# A nanobody against the helix and strand face of a putative endonuclease

The nanobody covered a patch made of a helix, an extended strand and the loop leading into that strand. The surface, on a putative endonuclease from Bacteroidota, mixed aliphatic side chains with polar groups and exposed backbone.

Target sequence: MKLFYVYIVECSDKSYYTGFTSNLDKRIVEHNVGTHDNAYTLKRRPVILKWTEQFTDLNPAIAVEKQIKGWSHKKKRHL

Starting nanobody: QVQLQESGGGLVQPGGSLRLSCAASGLTSRPIQMSWYRQAPGKERELVATTYGRGDVTQYADSVKGRFTISRDNAKNTVSLQMNSLKPEDTAVYYCNLGVILGNRLREYWGQGTQVTVSS

Backbone model:
């Protein structure tokens, strides 16, 4: 059974980044090493995992990721 | 039941060294991230160093780069912070923090803190 993760990291400037992955441990490492092609987090390391939710289905995970990406910083902090 | 015990704090002169240690018990899975934070009087808690995965990826606050080294011993579930070339500005209570995926959620665990004082 494949698992999917929506996650929020806090960046060095205290901003939040919302992402999606099937391998959370690897993705957090990639953000901090700089091998994930994401200019936002690359320039704002260290990034710290602050929230995640696990899903068994791809479509609900994508929908939740899109919803959270539209949230304000204040709303994400309350997760 | 997860418990964290910090040790290694104390009083040291500028230019000195200390090694902090944080031993974790009660863990049911490997932490996804292990960190040291510090809080000086009247200031907000700030990230000092963090390590990810199996401990081979590390990141540091700019103010401590080149002076502090975070490391972890996965067999003992221990994270350490080697602090060299200490400055009065490093004076703070140091806290260890673990992030663990439990069920489908992230759980954070905090130690009670250990005092580091750098006095000229």
């Amino acid at each position: 059974m494949k698992l999917f993760y929506v996650y929020i990291v806090e960046c060095s400037d205290k901003s939040y980044y919302t992402g999606f992955t099937s391998n959370l441990d690897k993705r957090i490492v990639e953000h901090n090493v700089g091998t994930h092609d994401n200019a936002y987090t690359l320039k704002r390391r260290p990034v710290i995992l602050k929230w995640t939710e696990q899903f068994t289905d791809l479509n609900p995970a994508i929908a939740v990721e899109k919803q959270i990406k539209g949230w304000s910083h204040k709303k994400k902090r309350h997760l | 039941q997860v418990q964290l015990q910090e040790s290694g704090g104390g009083l040291v002169q500028p230019g000195g060294s200390l090694r902090l240690s944080c031993a974790a018990s009660g863990l049911t899975s490997r932490p996804i991230q292990m960190s040291w934070y510090r809080q000086a009087p009247g200031k907000e808690r700030e990230l000092v160093a963090t390590t990810y995965g199996r401990g081979d990826v590390t990141q540091y606050a700019d103010s401590v780069k080149g002076r502090f080294t975070i490391s972890r011993d996965n067999a003992k579930n221990t994270v350490s912070l080697q602090m060299n070339s200490l400055k009065p500005e490093d004076t703070a209570v140091y806290y260890c923090n673990l992030g663990v995926i439990l069920g489908n959620r992230l759980r954070e665990y905090w130690g009670q803190g250990t005092q580091v004082t750098v006095s000229s």

Every structure and binding effect described here was computed, and none was measured. Numbering runs sequentially along each chain, not by an antibody scheme. All substitutions were in the binder, and each variant was compared with its parent, the best design up to that point.

## 1. R54->E and R105->Q

Binder R54, in CDR2, had no stable contact, and R105, in CDR3, only grazed target T52. The pair's predicted effect on binding was favorable, and it was carried forward. E54 stayed clear of the target and Q105 still grazed T52. The lower positive charge may have helped, but the contacts offered no explanation.

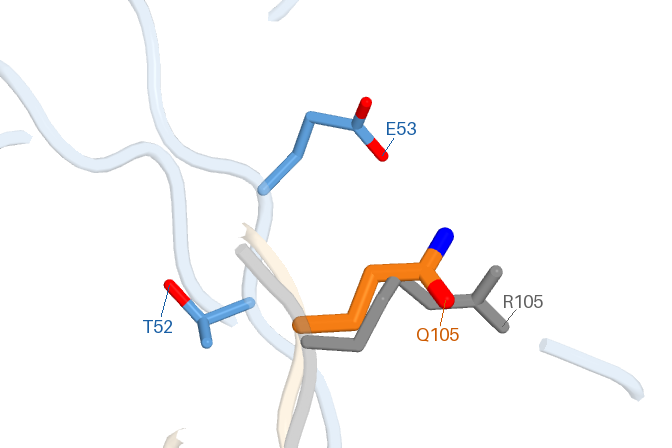
R105->Q beside target T52 and E53, with the old side chain gray, the new one orange and target residues blue. These views use one predicted model apiece and draw its polar contacts as dashes; the text counts only contacts that most of the models share.

## 2. N104->F

N104, in CDR3, packed against target Q54 and shared a backbone-to-backbone hydrogen bond with it. Relative to the parent, predicted affinity was lowered. F104 kept both interactions, so the cost may have come from placing a hydrophobic ring beside a polar partner.

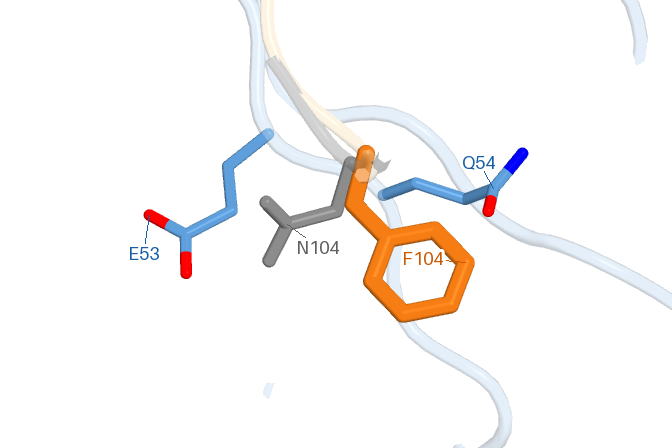
N104->F with target E53 and Q54.

## 3. Y52->N and L106->D

Y52, in CDR2, lay against target I28 and N32 and hydrogen-bonded to N32 and the V47 backbone. L106, in CDR3, rested on target L49 and K50. With both replaced, the binder was expected to bind far less avidly. No reliable pose emerged, plausibly because two sizeable packing groups had become short and polar.

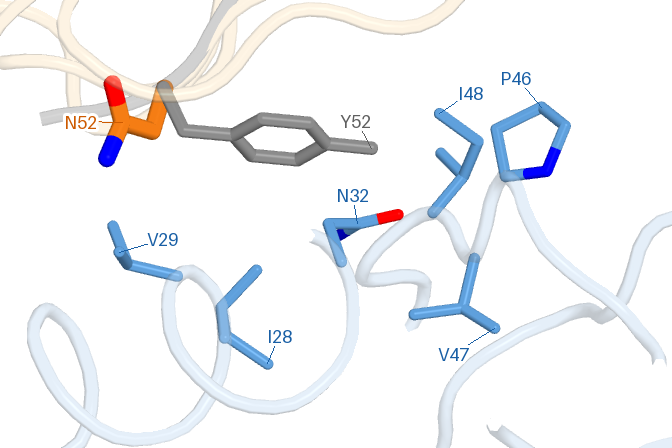
Y52->N laid onto the earlier design's pose, with target I28, V29, N32, P46, V47 and I48.

## 4. T50->V and L106->I

Binder T50, in CDR2, touched target I48, while L106 covered L49 and K50. The computed effect on binding was unfavorable. V50 kept its contact and I106 added target W51, so lost packing was not the evident cause. Removing the threonine hydroxyl or moving the leucine's branch point could have been responsible.

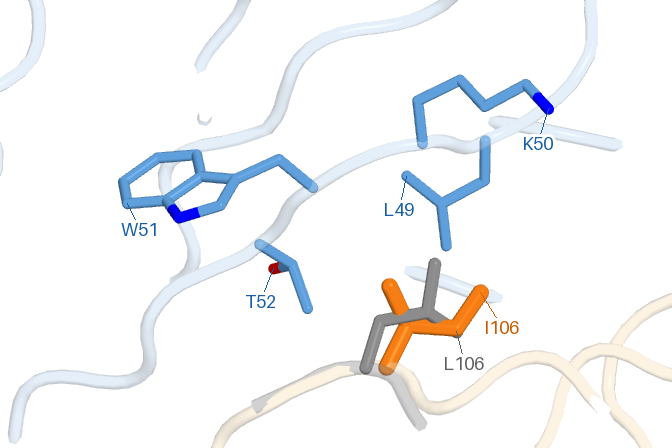
L106->I with target L49, K50, W51 and T52.

## 5. I32->L and E108->D

Binder I32, in CDR1, packed against target L24, D25 and L49, and E108, in CDR3, formed a salt bridge with target K50. Predicted affinity fell sharply. The binder could not be placed with confidence. Although both substitutions were conservative, leucine may have fitted the patch poorly, or aspartate may have lacked the reach.

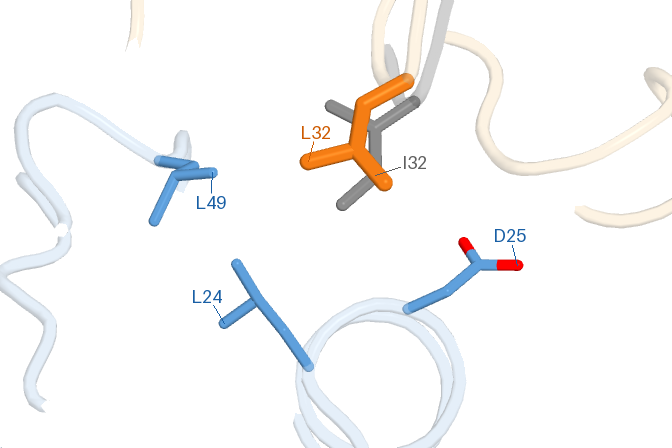
I32->L with target L24, D25 and L49.

## 6. Y52->W

Y52 contacted target I28 and N32 and made hydrogen bonds to N32 and the V47 backbone. With tryptophan there, the binder was expected to bind more avidly, and this variant became the parent. W52 gave up both hydrogen bonds but packed against target I28, N32 and I48. A broader ring between helix and strand apparently outweighed the polar interactions.

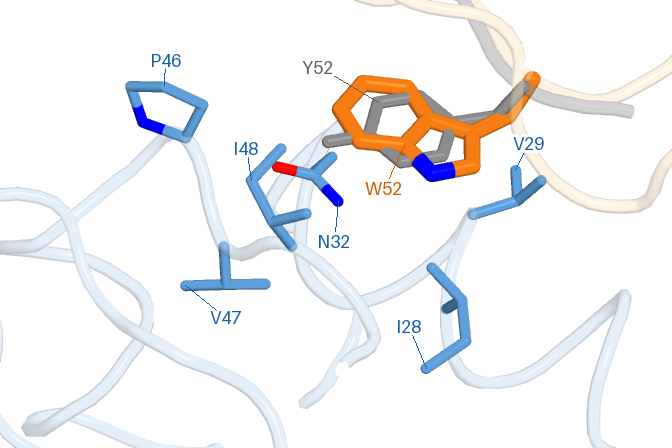
Y52->W with target I28, V29, N32, P46, V47 and I48.

## 7. L106->M

L106 sat on target L49 and K50. The predicted effect of methionine on binding was strongly unfavorable. No dependable pose remained. Because this substitution came alone, it suggested that hydrophobicity was not enough here, and that a flexible, unbranched chain supplied the wrong shape.

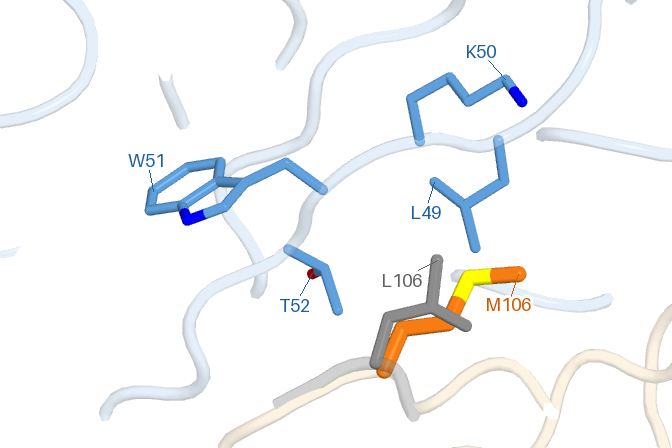
L106->M laid onto the earlier design's pose, with target L49, K50, W51 and T52.

## 8. T50->G and I101->S

Binder T50 met target I48, and I101, in CDR3, brushed target L24, L49 and T52. Modelled affinity dropped far below the parent's. The binding pose became uncertain. Both substitutions removed bulk near hydrophobic target residues, and either could have left a gap or loosened a loop.

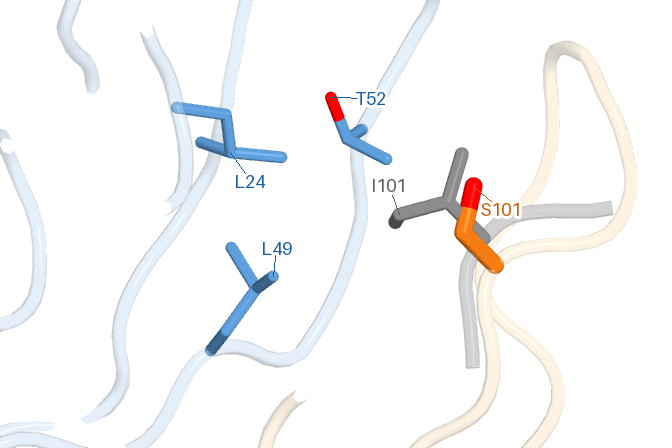
I101->S with target L24, L49 and T52.

## 9. I101->F

I101 made only glancing contact with target L24, L49 and T52. With phenylalanine, the binder was expected to bind much less avidly. The model gave no trustworthy pose. Light contact evidently did not mean spare room: the ring may have crowded the interface or disturbed CDR3.

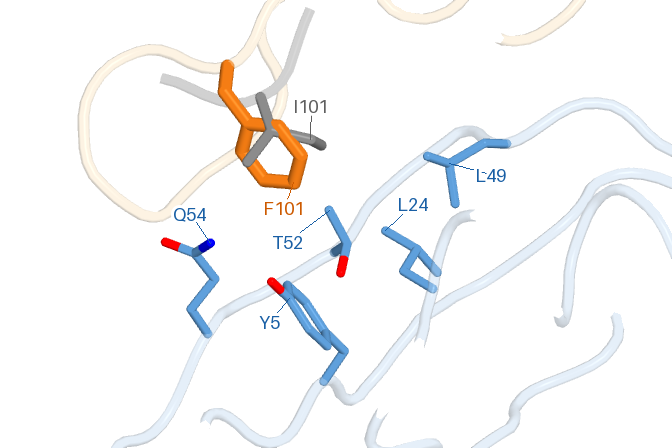
I101->F with target Y5, L24, L49, T52 and Q54.

## 10. V57->I and L106->V

V57, in CDR2, lay against target V29 and V33 on the helix, and L106 against L49 and K50 on the strand. The computed effect on binding was highly unfavorable. The complex had no well-defined pose. Valine may have been too short at 106, though the added bulk at 57 could also have contributed.

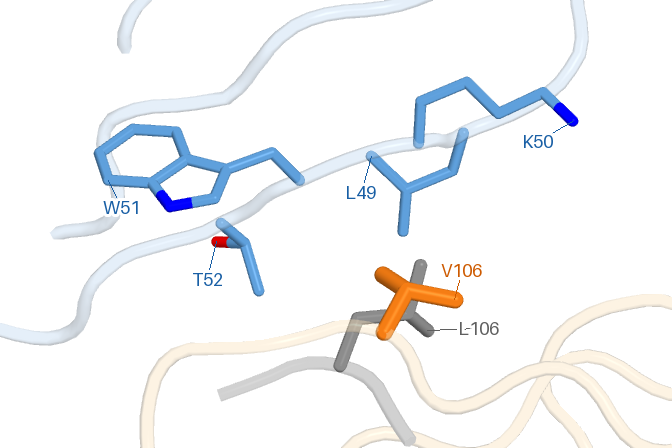
L106->V with target L49, K50, W51 and T52.

## 11. Q59->F

Q59, in CDR2, packed against target N32 and P46 and hydrogen-bonded to the N32 backbone. Predicted affinity was lowered. F59 touched only P46, and binder framework residue L47 lost its own contact with that proline. A salt bridge between binder R30 and target D25, seen in the starting design, returned but apparently did not make up for the lost hydrogen bond and packing.

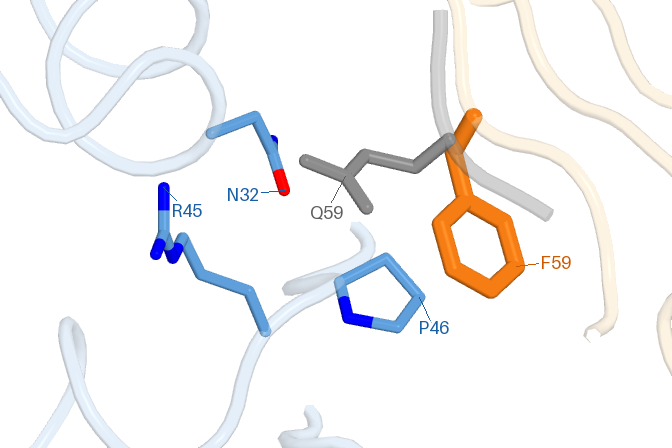
Q59->F with target N32, R45 and P46.

## 12. Q105->G and L106->N

Q105 skimmed target T52, next to L106 on target L49 and K50. This variant was expected to bind far more weakly. No credible pose was found. Glycine could have made CDR3 too flexible, while asparagine offered little nonpolar surface to the strand.

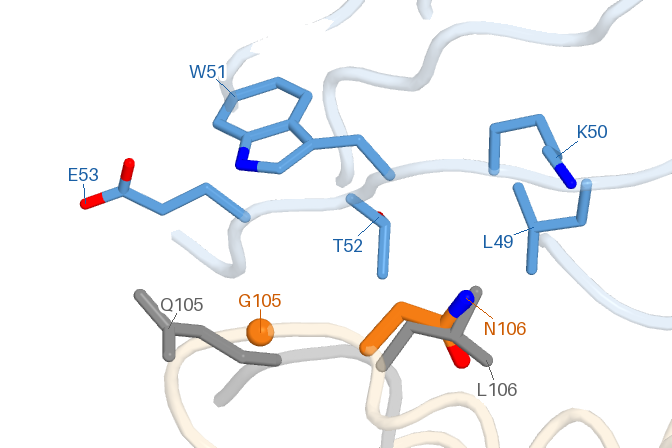
L106->N and Q105->G with target L49, K50, W51, T52 and E53.

## 13. N104->Q and L106->R

N104 paired with the backbone of target Q54, and L106 packed against target L49 and K50. The predicted effect on binding was severely unfavorable. The binder's placement was unresolved. Arginine would have put a positive charge beside K50, a plausible cause, although the two substitutions were not separated.

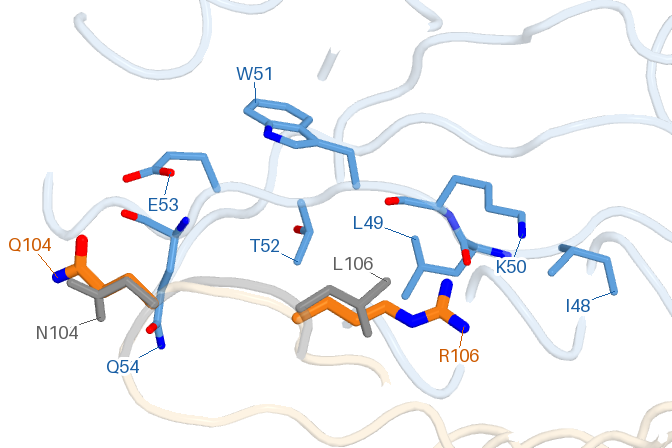
N104->Q and L106->R laid onto the earlier design's pose, with the target strand from I48 to Q54.

## 14. Q105->Y and L106->V

Q105 lay at the edge of target T52, and L106 covered L49 and K50. Computed affinity was greatly reduced. Again there was no reliable pose. Both variants carrying V106 ended this way, which cast suspicion on the shortened side chain without isolating it.

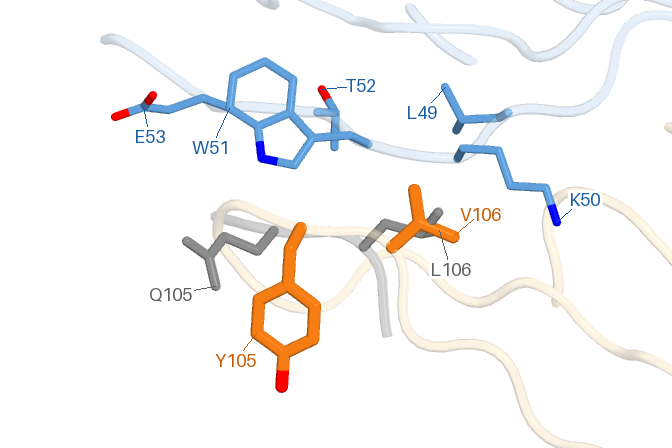
L106->V and Q105->Y with target L49, K50, W51, T52 and E53.

## 15. T58->A and N104->R

T58, in CDR2, had no lasting target contact, whereas N104 packed and hydrogen-bonded with target Q54. The variant was expected to bind more avidly and became the parent. A58 made no contact, R104 preserved the packing and backbone bond, and binder W52 lost touch with target I48. Arginine may have suited the polar surroundings, including nearby target E53, but no salt bridge appeared and neither substitution could be credited alone.

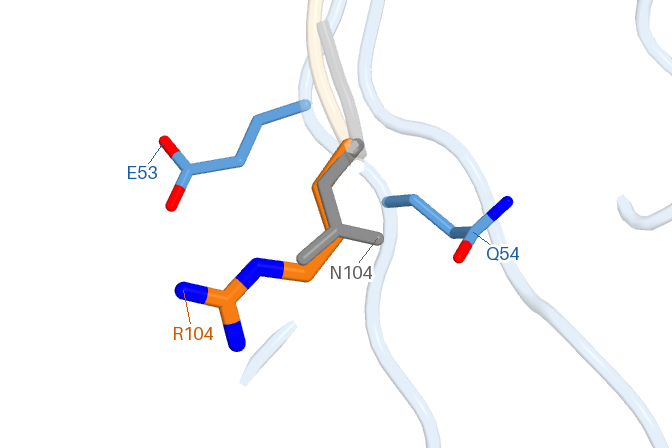
N104->R with target E53 and Q54.

## 16. T50->W and V57->I

Binder T50 contacted target I48, and V57 contacted target V29 and V33. The modelled effect on binding was unfavorable. I57 kept its partners, while W50 spread over target I28, N32 and I48. Binder W52 gained a hydrogen bond to target D25 and packing on L49, but binder I32 lost L24, D25 and L49. The second tryptophan probably displaced its neighbors at the expense of CDR1.

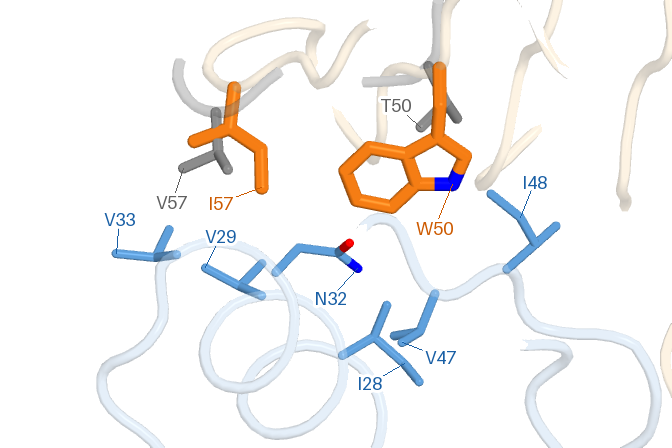
T50->W and V57->I with target I28, V29, N32, V33, V47 and I48.

## 17. L106->E

L106 rested against target L49 and K50. With glutamate, predicted affinity fell steeply. The binder took a different pose, in which E106 packed against target K66 and formed a salt bridge with it. Despite the adjacent K50, the original site seemed to need nonpolar packing more than an opposite charge.

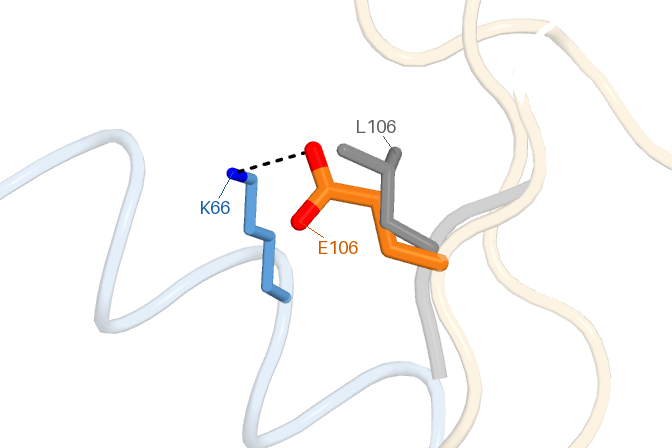
L106->E with target K66, the old binder laid onto the new pose.

## 18. L106->Y and E108->D

L106 packed against target L49 and K50, which E108 by now only brushed. The variant was expected to bind about as well as the parent, which was retained. Y106 covered L49, K50 and W51, D108 had no stable contact, and binder I32 lost target L24 and L49. The ring seemed a workable stand-in for leucine, with its extra coverage perhaps offset elsewhere.

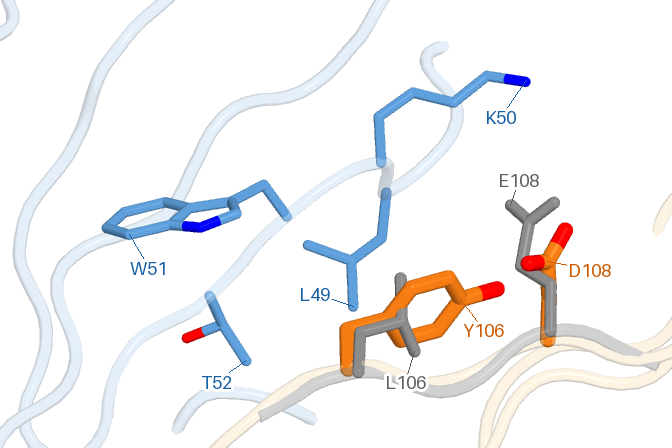
L106->Y and E108->D with target L49, K50, W51 and T52.

## The final design

Variant 15 was the best overall, carrying Y52->W, R54->E, T58->A, N104->R and R105->Q. Its interface was modelled with confidence, and its predicted binding was far better than that of the starting nanobody.

Final nanobody: QVQLQESGGGLVQPGGSLRLSCAASGLTSRPIQMSWYRQAPGKERELVATTWGEGDVAQYADSVKGRFTISRDNAKNTVSLQMNSLKPEDTAVYYCNLGVILGRQLREYWGQGTQVTVSS

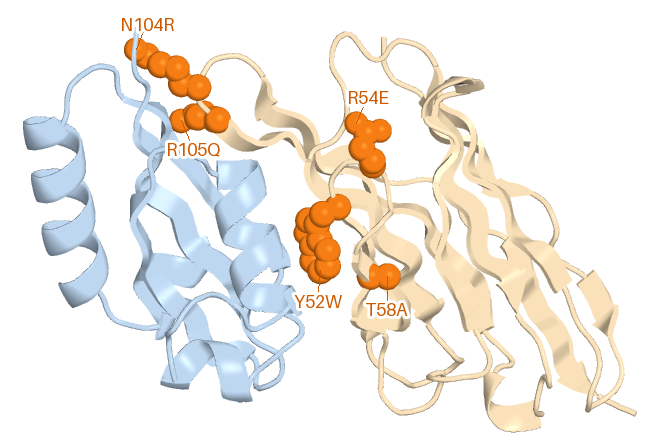
The final complex, with the target pale blue, the binder pale orange and side chains differing from the start as orange spheres.

## What this target wants from a binder

Along the helix, the predictions favored a large aromatic at binder position 52, best as tryptophan against target I28, V29 and N32. It was flanked by aliphatic residues, with binder I32 on target L24, D25 and L49, and binder V57 on target V29 and V33.

Along the loop and strand, they favored keeping a compact T50 on target I48, binder L47 on P46 and I48, and isoleucine at 101. Position 106 did best with leucine over target L49 and K50, and tyrosine was tolerated alongside E108->D.

Three hydrogen bonds to target backbone completed the interface, from binder Q33 to L49, binder Q59 to N32, and the main chain of binder R104 to Q54. Polar side chains were preferred at 59 and 104.

The predictions argued against phenylalanine at 59, 101 or 104 and against methionine or glutamate at 106. Less directly, they disfavored small or other charged residues at 106 and tryptophan at 50. Added contacts were no guarantee of better predicted binding, particularly when binder I32 lost its hold on the target.